The starting design was a nanobody set against a type II toxin-antitoxin system toxin of the RelE/ParE family. Its structure and every outcome below came from computational prediction, and none was measured in a laboratory.

Target sequence: MYSLEVERSCEAVIRKRCKKNKVLREALEKKIKQVLVNPHAFKPLRAPLENTWRVHILGSFVLIYDIDEKRKVVRLLKFAHHDEAYD

Starting nanobody: QVQLQESGGGLVQTGGSLRLSCKASGRSLDDYLLAWSRQAPGKQREFVASIYWNSPPTYYSGSVKGRFTVSRDNAKETVYLQMNDLKPEDSAVYYCAAGKSLLQFYYPSNKIYWGRGTQVTVSS

The two are predicted to dock like this:
Amino acid sequence: MYSLEVERSCEAVIRKRCKKNKVLREALEKKIKQVLVNPHAFKPLRAPLENTWRVHILGSFVLIYDIDEKRKVVRLLKFAHHDEAYD
Amino acid sequence: QVQLQESGGGLVQTGGSLRLSCKASGRSLDDYLLAWSRQAPGKQREFVASIYWNSPPTYYSGSVKGRFTVSRDNAKETVYLQMNDLKPEDSAVYYCAAGKSLLQFYYPSNKIYWGRGTQVTVSS
Repeated sequence: MYSLEVERSCEAVIRKRCKKNKVLREALEKKIKQVLVNPHAFKPLRAPLENTWRVHILGSFVLIYDIDEKRKVVRLLKFAHHDEAYD
Repeated sequence: QVQLQESGGGLVQTGGSLRLSCKASGRSLDDYLLAWSRQAPGKQREFVASIYWNSPPTYYSGSVKGRFTVSRDNAKETVYLQMNDLKPEDSAVYYCAAGKSLLQFYYPSNKIYWGRGTQVTVSS
């Protein structure tokens, strides 16, 4: 399993969105665990976001991460509603 | 039941290092994350780092930016926080915690076991 690092801005959104939404919290945690087992199993993004991956949470949210393969670390970069994720 | 006891806090100069220990005892921790959180005066408690009790993965808040390392020694039932390049902003009471959920350390939860805390003070 990979280790996890969470960017400050991503951490703030996770804390805000998941504070009173148990369903989202559990879905996000489940997906994070799946990513940590095999982070290359999900869809990579193309330039200019090369070296990043995207997963969907409950159909309405996206989680964007990159991989530091040398350290075996997944870094969570962005968590957002999919209507806002690419603006 | 899980009992957590922190030690290793103290006064240290800016740029210095300190290693905190958390002795974990009681029932089995097989499904637990062991975590470090900290609280400075007038601020909310914030998550720092965690480690699974029975597997290698570690988790870090962006706030520590590679300066801190969490580790464990299961034979000694102990989790460590190695803190390097310490800054006055790192001054806080550091708490050991145990929980079963990755994200629960980001918000208040009554399902977390907490230690009593150990004071870390970084002088300029």

With each chain numbered sequentially, the binder's CDR2 and adjoining framework lay along the target's N-terminal strand. Binder T58, Y60 and G62 made backbone hydrogen bonds to target S3, L4 and V6, while binder E46 formed a salt bridge with target R8. CDR3 covered the neighboring helices, where binder S101, L102 and L103 hydrogen-bonded to target E29, and binder Y106 and Y107 rested against target I14 and R25, respectively. This design was the first parent sequence.

In the first trial, the binder bearing Y52F was predicted to perform like the parent sequence, which was retained. The CDR2 tyrosine had only grazed target M1 and K33, and phenylalanine still grazed M1. Binder L103 lost contact with target I14, but the missing hydroxyl seemed to matter little.

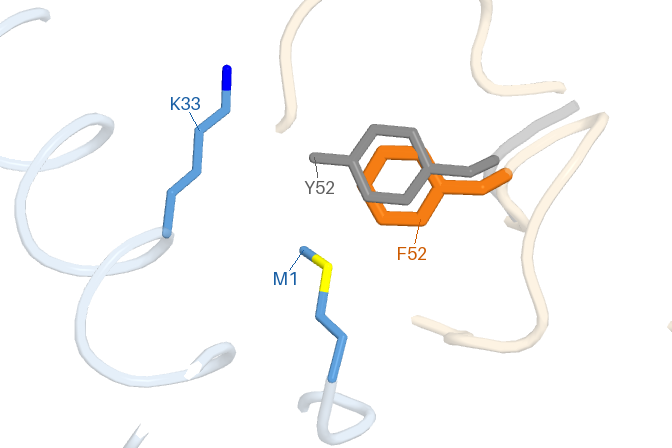
Y52F beside target M1 and K33, with the old side chain gray, the new one orange and target residues blue. Only one of the repeated predictions is pictured each time, with dashes for its possible hydrogen bonds; the description keeps to bonds found in a majority of the models.

Once T58Y/L103Q was made, the predicted interaction was severely undermined, and no reliable pose emerged. Binder T58 had hydrogen-bonded to target S3, and L103 had packed among target I14, R25, L28 and E29. A bulky ring on the strand or a polar amide in that largely nonpolar site could have been responsible.

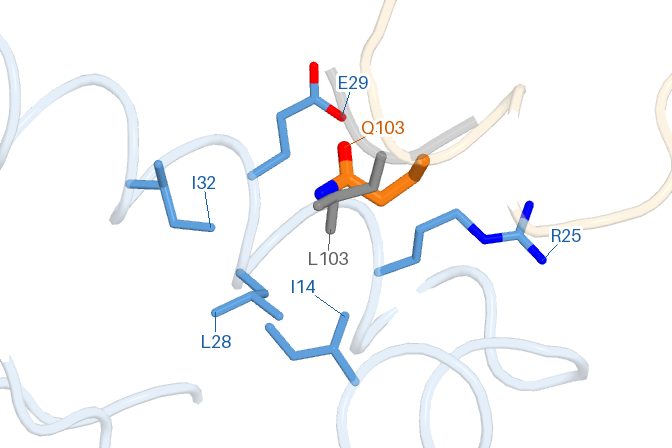
L103Q laid onto the earlier pose, with target I14, R25, L28, E29 and I32.

Were the binder to take on L103I alone, the next trial predicted, the result would be a large loss of binding. The model could not place this variant with confidence. Isoleucine is as hydrophobic as leucine but branches nearer the backbone, so shape may have mattered in this sequence.

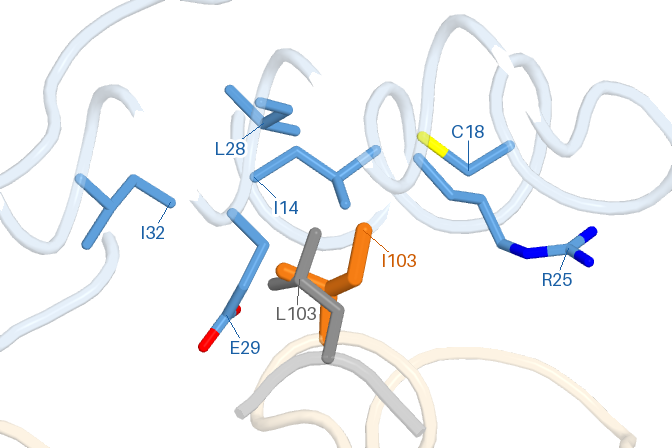
L103I with target I14, C18, R25, L28, E29 and I32.

The computed verdict on Y59W/L103I was essentially unchanged binding, and the parent sequence stayed. In CDR2, tyrosine had packed against target L4 and L36, whereas tryptophan met L4 and V6. Binder I103 kept leucine's contacts except target I14. Y59W had thus offset the penalty of L103I, suggesting that the two loops influenced each other's fit.

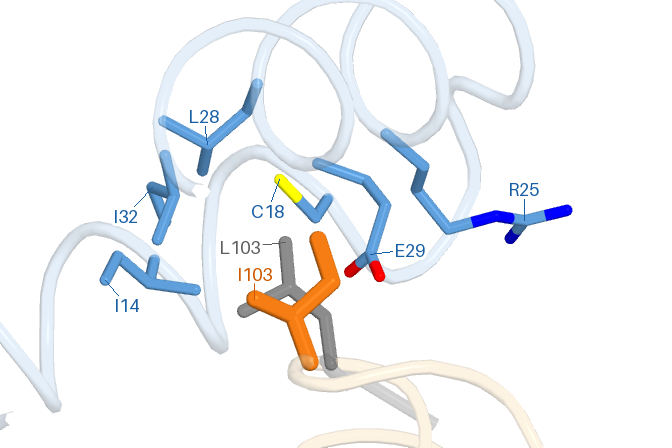
L103I, made together with Y59W, near target I14, C18, R25, L28, E29 and I32.

Swapped into the parent sequence, Y106L/Y107L greatly impaired predicted binding and left the pose uncertain. Binder Y106 had covered target E11, I14 and R15, while Y107 had packed against and hydrogen-bonded to target R25. Leucines offer neither broad rings nor hydroxyls, though the cost could not be assigned to either position.

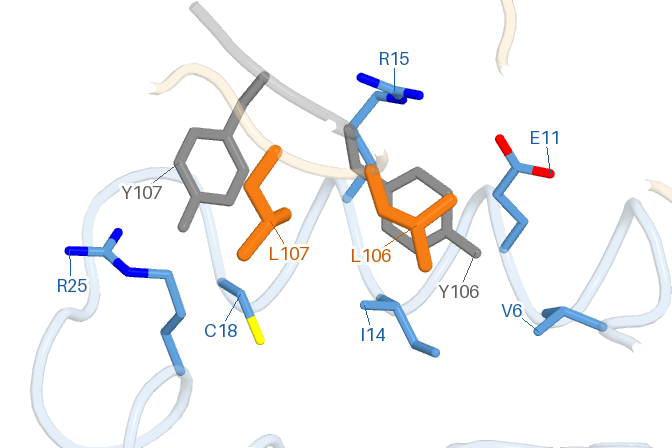
Y106L and Y107L with target V6, E11, I14, R15, C18 and R25.

The binder bearing Y59N/L102H was predicted to fall far short of the parent sequence, with no dependable pose. Both original residues had touched target L4, with Y59 also reaching L36 and L102 reaching E29 and I32. Polar replacements plausibly suited this mostly hydrophobic patch poorly.

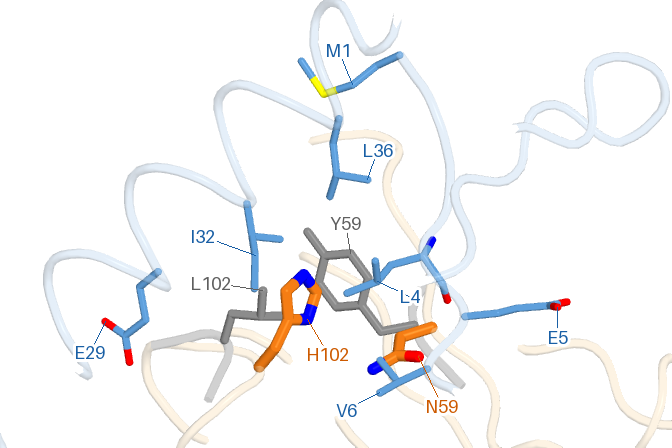
Y59N and L102H with target M1, L4, E5, V6, E29, I32 and L36.

Once P57V/Y59L was made, the modelled interaction was strengthened, and this variant became the parent sequence. Valine packed on target M1 as proline had, and leucine kept target L4 while giving up L36. Binder L102 also lost target L4, and L103 lost I14 and R25. The contacts did not explain the gain, although replacing proline may have let the CDR2 backbone settle more comfortably.

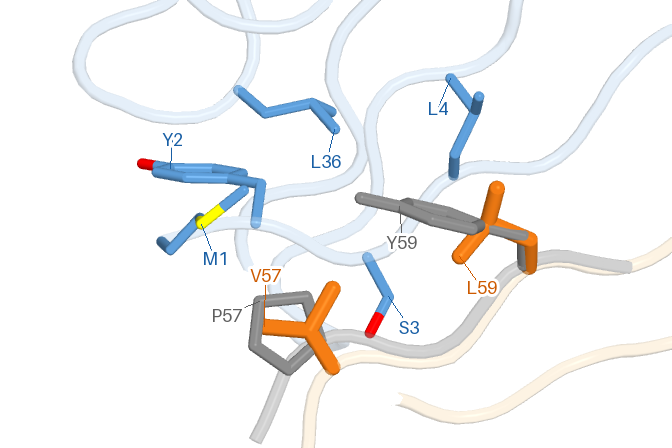
P57V and Y59L with target M1, Y2, S3, L4 and L36.

Were this new parent to take on L103I/Y107R, the expected result would be a steep loss of binding. No trustworthy pose was found. Binder L103 had been packing on target L28, E29 and I32, and Y107 on target R25. An arginine at 107 would bring positive charge toward R25 and nearby lysines, a possible source of repulsion.

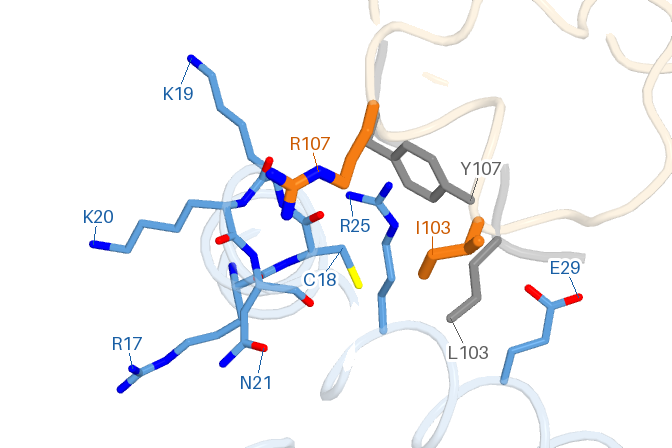
L103I and Y107R laid onto the earlier pose, with target R17, C18, K19, K20, N21, R25 and E29.

The predicted verdict on Y107F was about the same binding, so it was not carried forward. Phenylalanine kept target R25 and spread onto I14, R15, C18 and K19, while binder Y106 lost target I14. The hydroxyl appeared dispensable, and the wider contact brought no evident benefit.

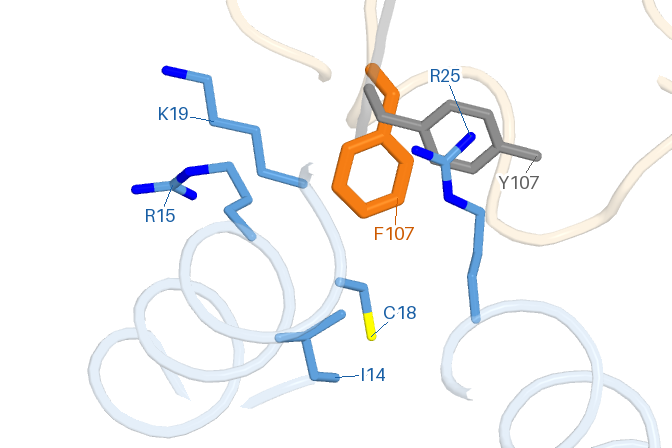
Y107F with target I14, R15, C18, K19 and R25.

Introduced into the parent sequence, Y52V impaired computed binding. Neither residue touched the target steadily here. Binder Y106 lost target I14, but that had also happened harmlessly with Y107F, so the contacts left the decline unexplained. The ring at 52 may have supported the binder's own loop shape.

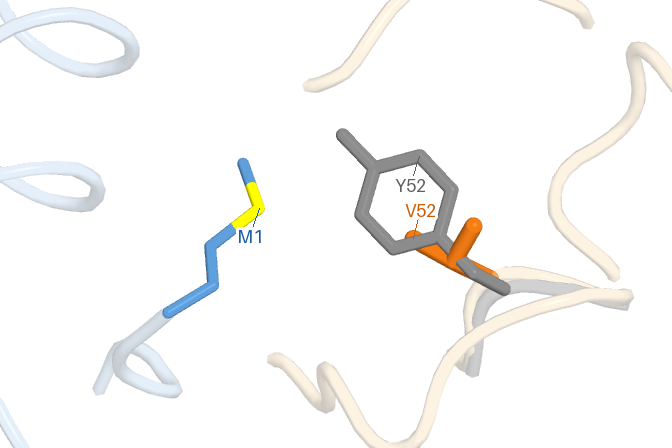
Y52V near target M1.

The binder bearing T58M was predicted to match the parent sequence and was not kept. Methionine traded threonine's side-chain hydrogen bond to target S3 for packing, while the backbone bonds to S3 and L4 persisted. The main chain therefore seemed more important here than the hydroxyl.

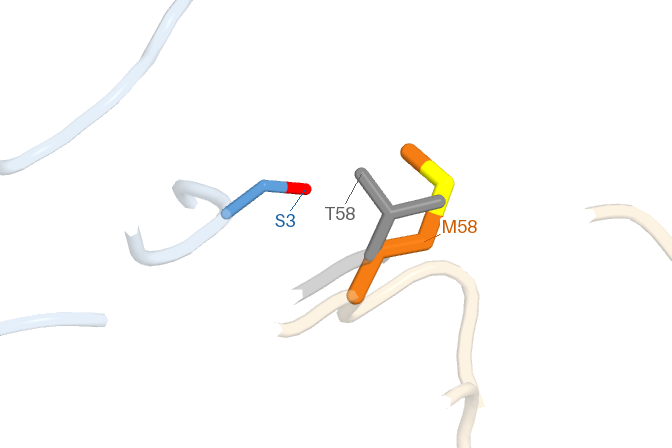
T58M beside target S3.

Once L103I was made on its own in this background, the predicted interaction was strengthened, giving a new parent sequence. Isoleucine kept target L28 and E29, including the bond from its backbone to E29, and touched R25 instead of I32. The same substitution had been very costly before P57V/Y59L, so its fit evidently depended on CDR2. The result also implicated Y107R in the poor showing of L103I/Y107R.

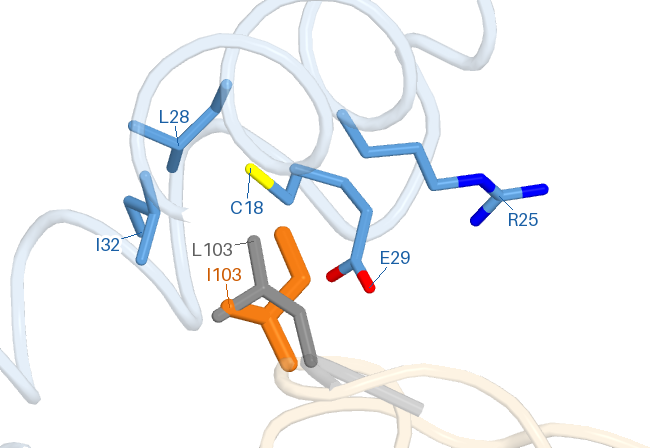
L103I with target C18, R25, L28, E29 and I32.

Were the binder now to take on Y52F, the model indicated, there would be no appreciable change in binding. Phenylalanine packed on target M1, which tyrosine had only brushed, and binder L102 regained target I32. The parent sequence nevertheless stood.

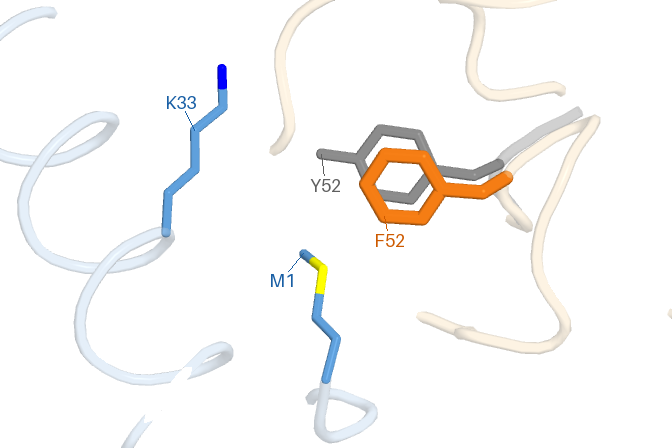
Y52F with target M1 and K33.

The computed verdict on Y52F/L59V was improved binding, and both substitutions entered the parent sequence. Binder F52 again packed on target M1, and valine retained leucine's contact with target L4. Because Y52F alone had been neutral, L59V made the difference, by itself or in concert with F52. Valine's preference for extended backbone may have suited the strand pairing.

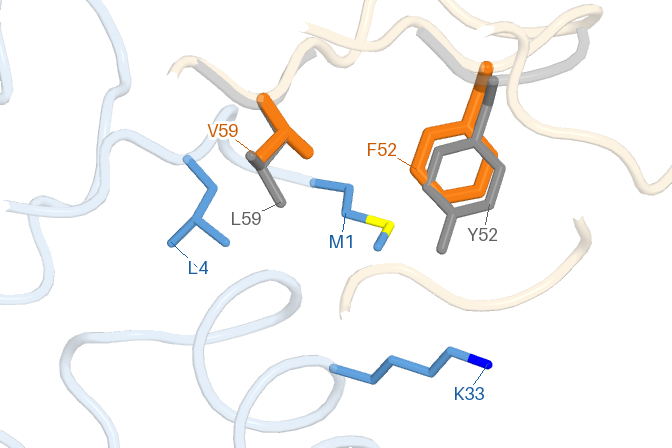
Y52F and L59V with target M1, L4 and K33.

Swapped into that parent, V57T/Y106H sharply impaired predicted binding, and no pose could be assigned with confidence. Binder V57 had packed on target M1, while Y106 had covered target E11 and I14 and hydrogen-bonded to E11. Threonine added polarity beside a methionine, and histidine had a shorter reach than tyrosine. Either might have been costly.

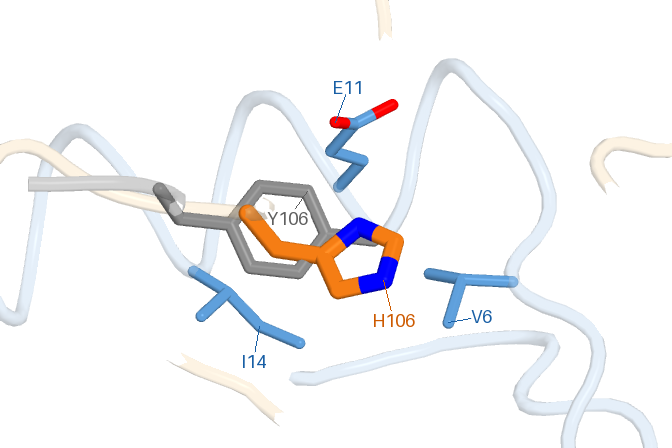
Y106H with target V6, E11 and I14.

The binder bearing P56T/V57Y was predicted to underperform the parent sequence badly, and its placement was uncertain. Binder P56 had scarcely touched target S3, but its rigidity may have organized CDR2. Alternatively, tyrosine may have been too large for the place valine occupied against target M1.

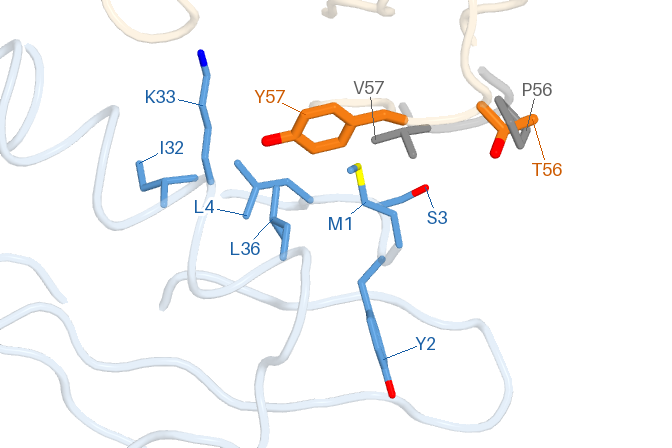
P56T and V57Y with target M1, Y2, S3, L4, I32, K33 and L36.

Once P56A/T58L was made, the modelled interaction was greatly weakened, again without a reliable pose. Leucine removed the hydroxyl that bonded to target S3, but T58M had done so harmlessly in an earlier parent. Suspicion therefore fell on the lost proline or on leucine's branched shape, which this trial could not separate.

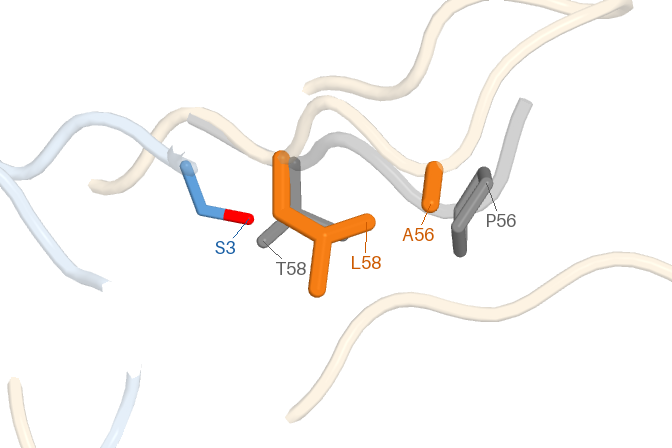
P56A and T58L beside target S3.

Were the binder to take on V59Y/I103L, restoring both starting residues, the predicted result would be a large loss of binding. Tyrosine touched target V6 as well as L4, leucine made the same contacts as isoleucine, and binder Y106 and Y107 gained target R15. However, binder F52 lost target M1, S63 lost R8, and S101 lost its hydrogen bond to E29. The pair apparently shifted the wider interface unfavorably.

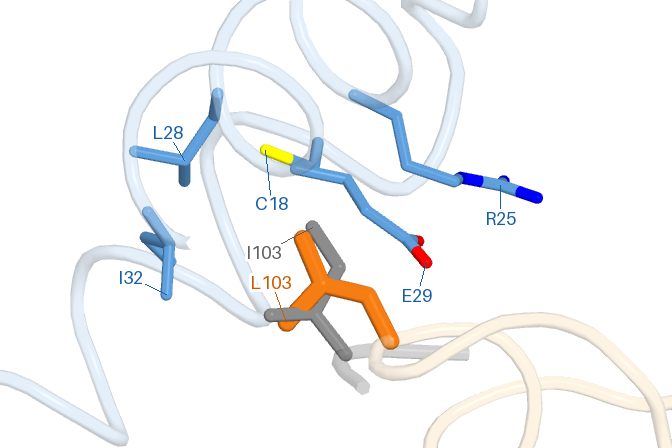
I103L with target C18, R25, L28, E29 and I32.

The best design overall therefore carried Y52F/P57V/Y59V/L103I. It had a confidently modelled interface and was predicted to bind far better than the start, even though binder K65 lay near the like-charged target R75.

Final nanobody: QVQLQESGGGLVQTGGSLRLSCKASGRSLDDYLLAWSRQAPGKQREFVASIFWNSPVTVYSGSVKGRFTVSRDNAKETVYLQMNDLKPEDSAVYYCAAGKSLIQFYYPSNKIYWGRGTQVTVSS

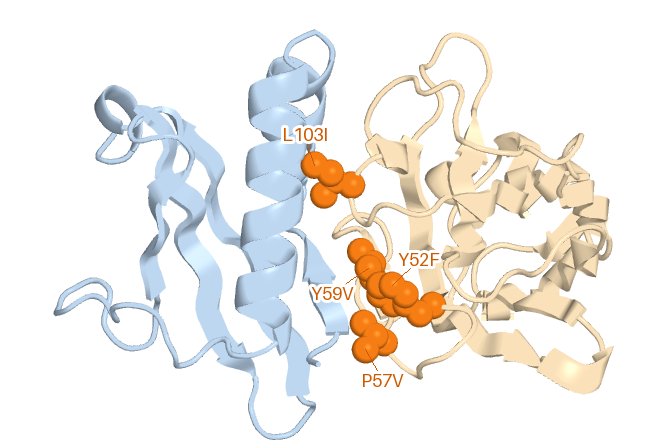
The final complex, with the target pale blue, the binder pale orange and side chains that differ from the start as orange spheres.

For this target, the predictions favored backbone pairing of binder positions 58, 60 and 62 with target S3, L4 and V6, together with hydrogen bonds from binder 101 to 103 to target E29. Around these anchors they favored an aromatic ring at 52 and valine at 57 beside target M1, proline at 56, threonine or methionine at 58, and valine at 59 against target L4. In CDR3 they favored leucine at 102, isoleucine at 103 provided CDR2 suited it, tyrosine at 106 against target E11 and I14, and an aromatic ring at 107 against target R25.

They disfavored valine at 52 and arginine at 107. Polar replacements at the hydrophobic contacts, removal of P56 and loss of both CDR3 rings also fared poorly, although these were seen only in paired substitutions. Additional contacts did not reliably improve predicted binding, and positions 59 and 103 were best chosen together.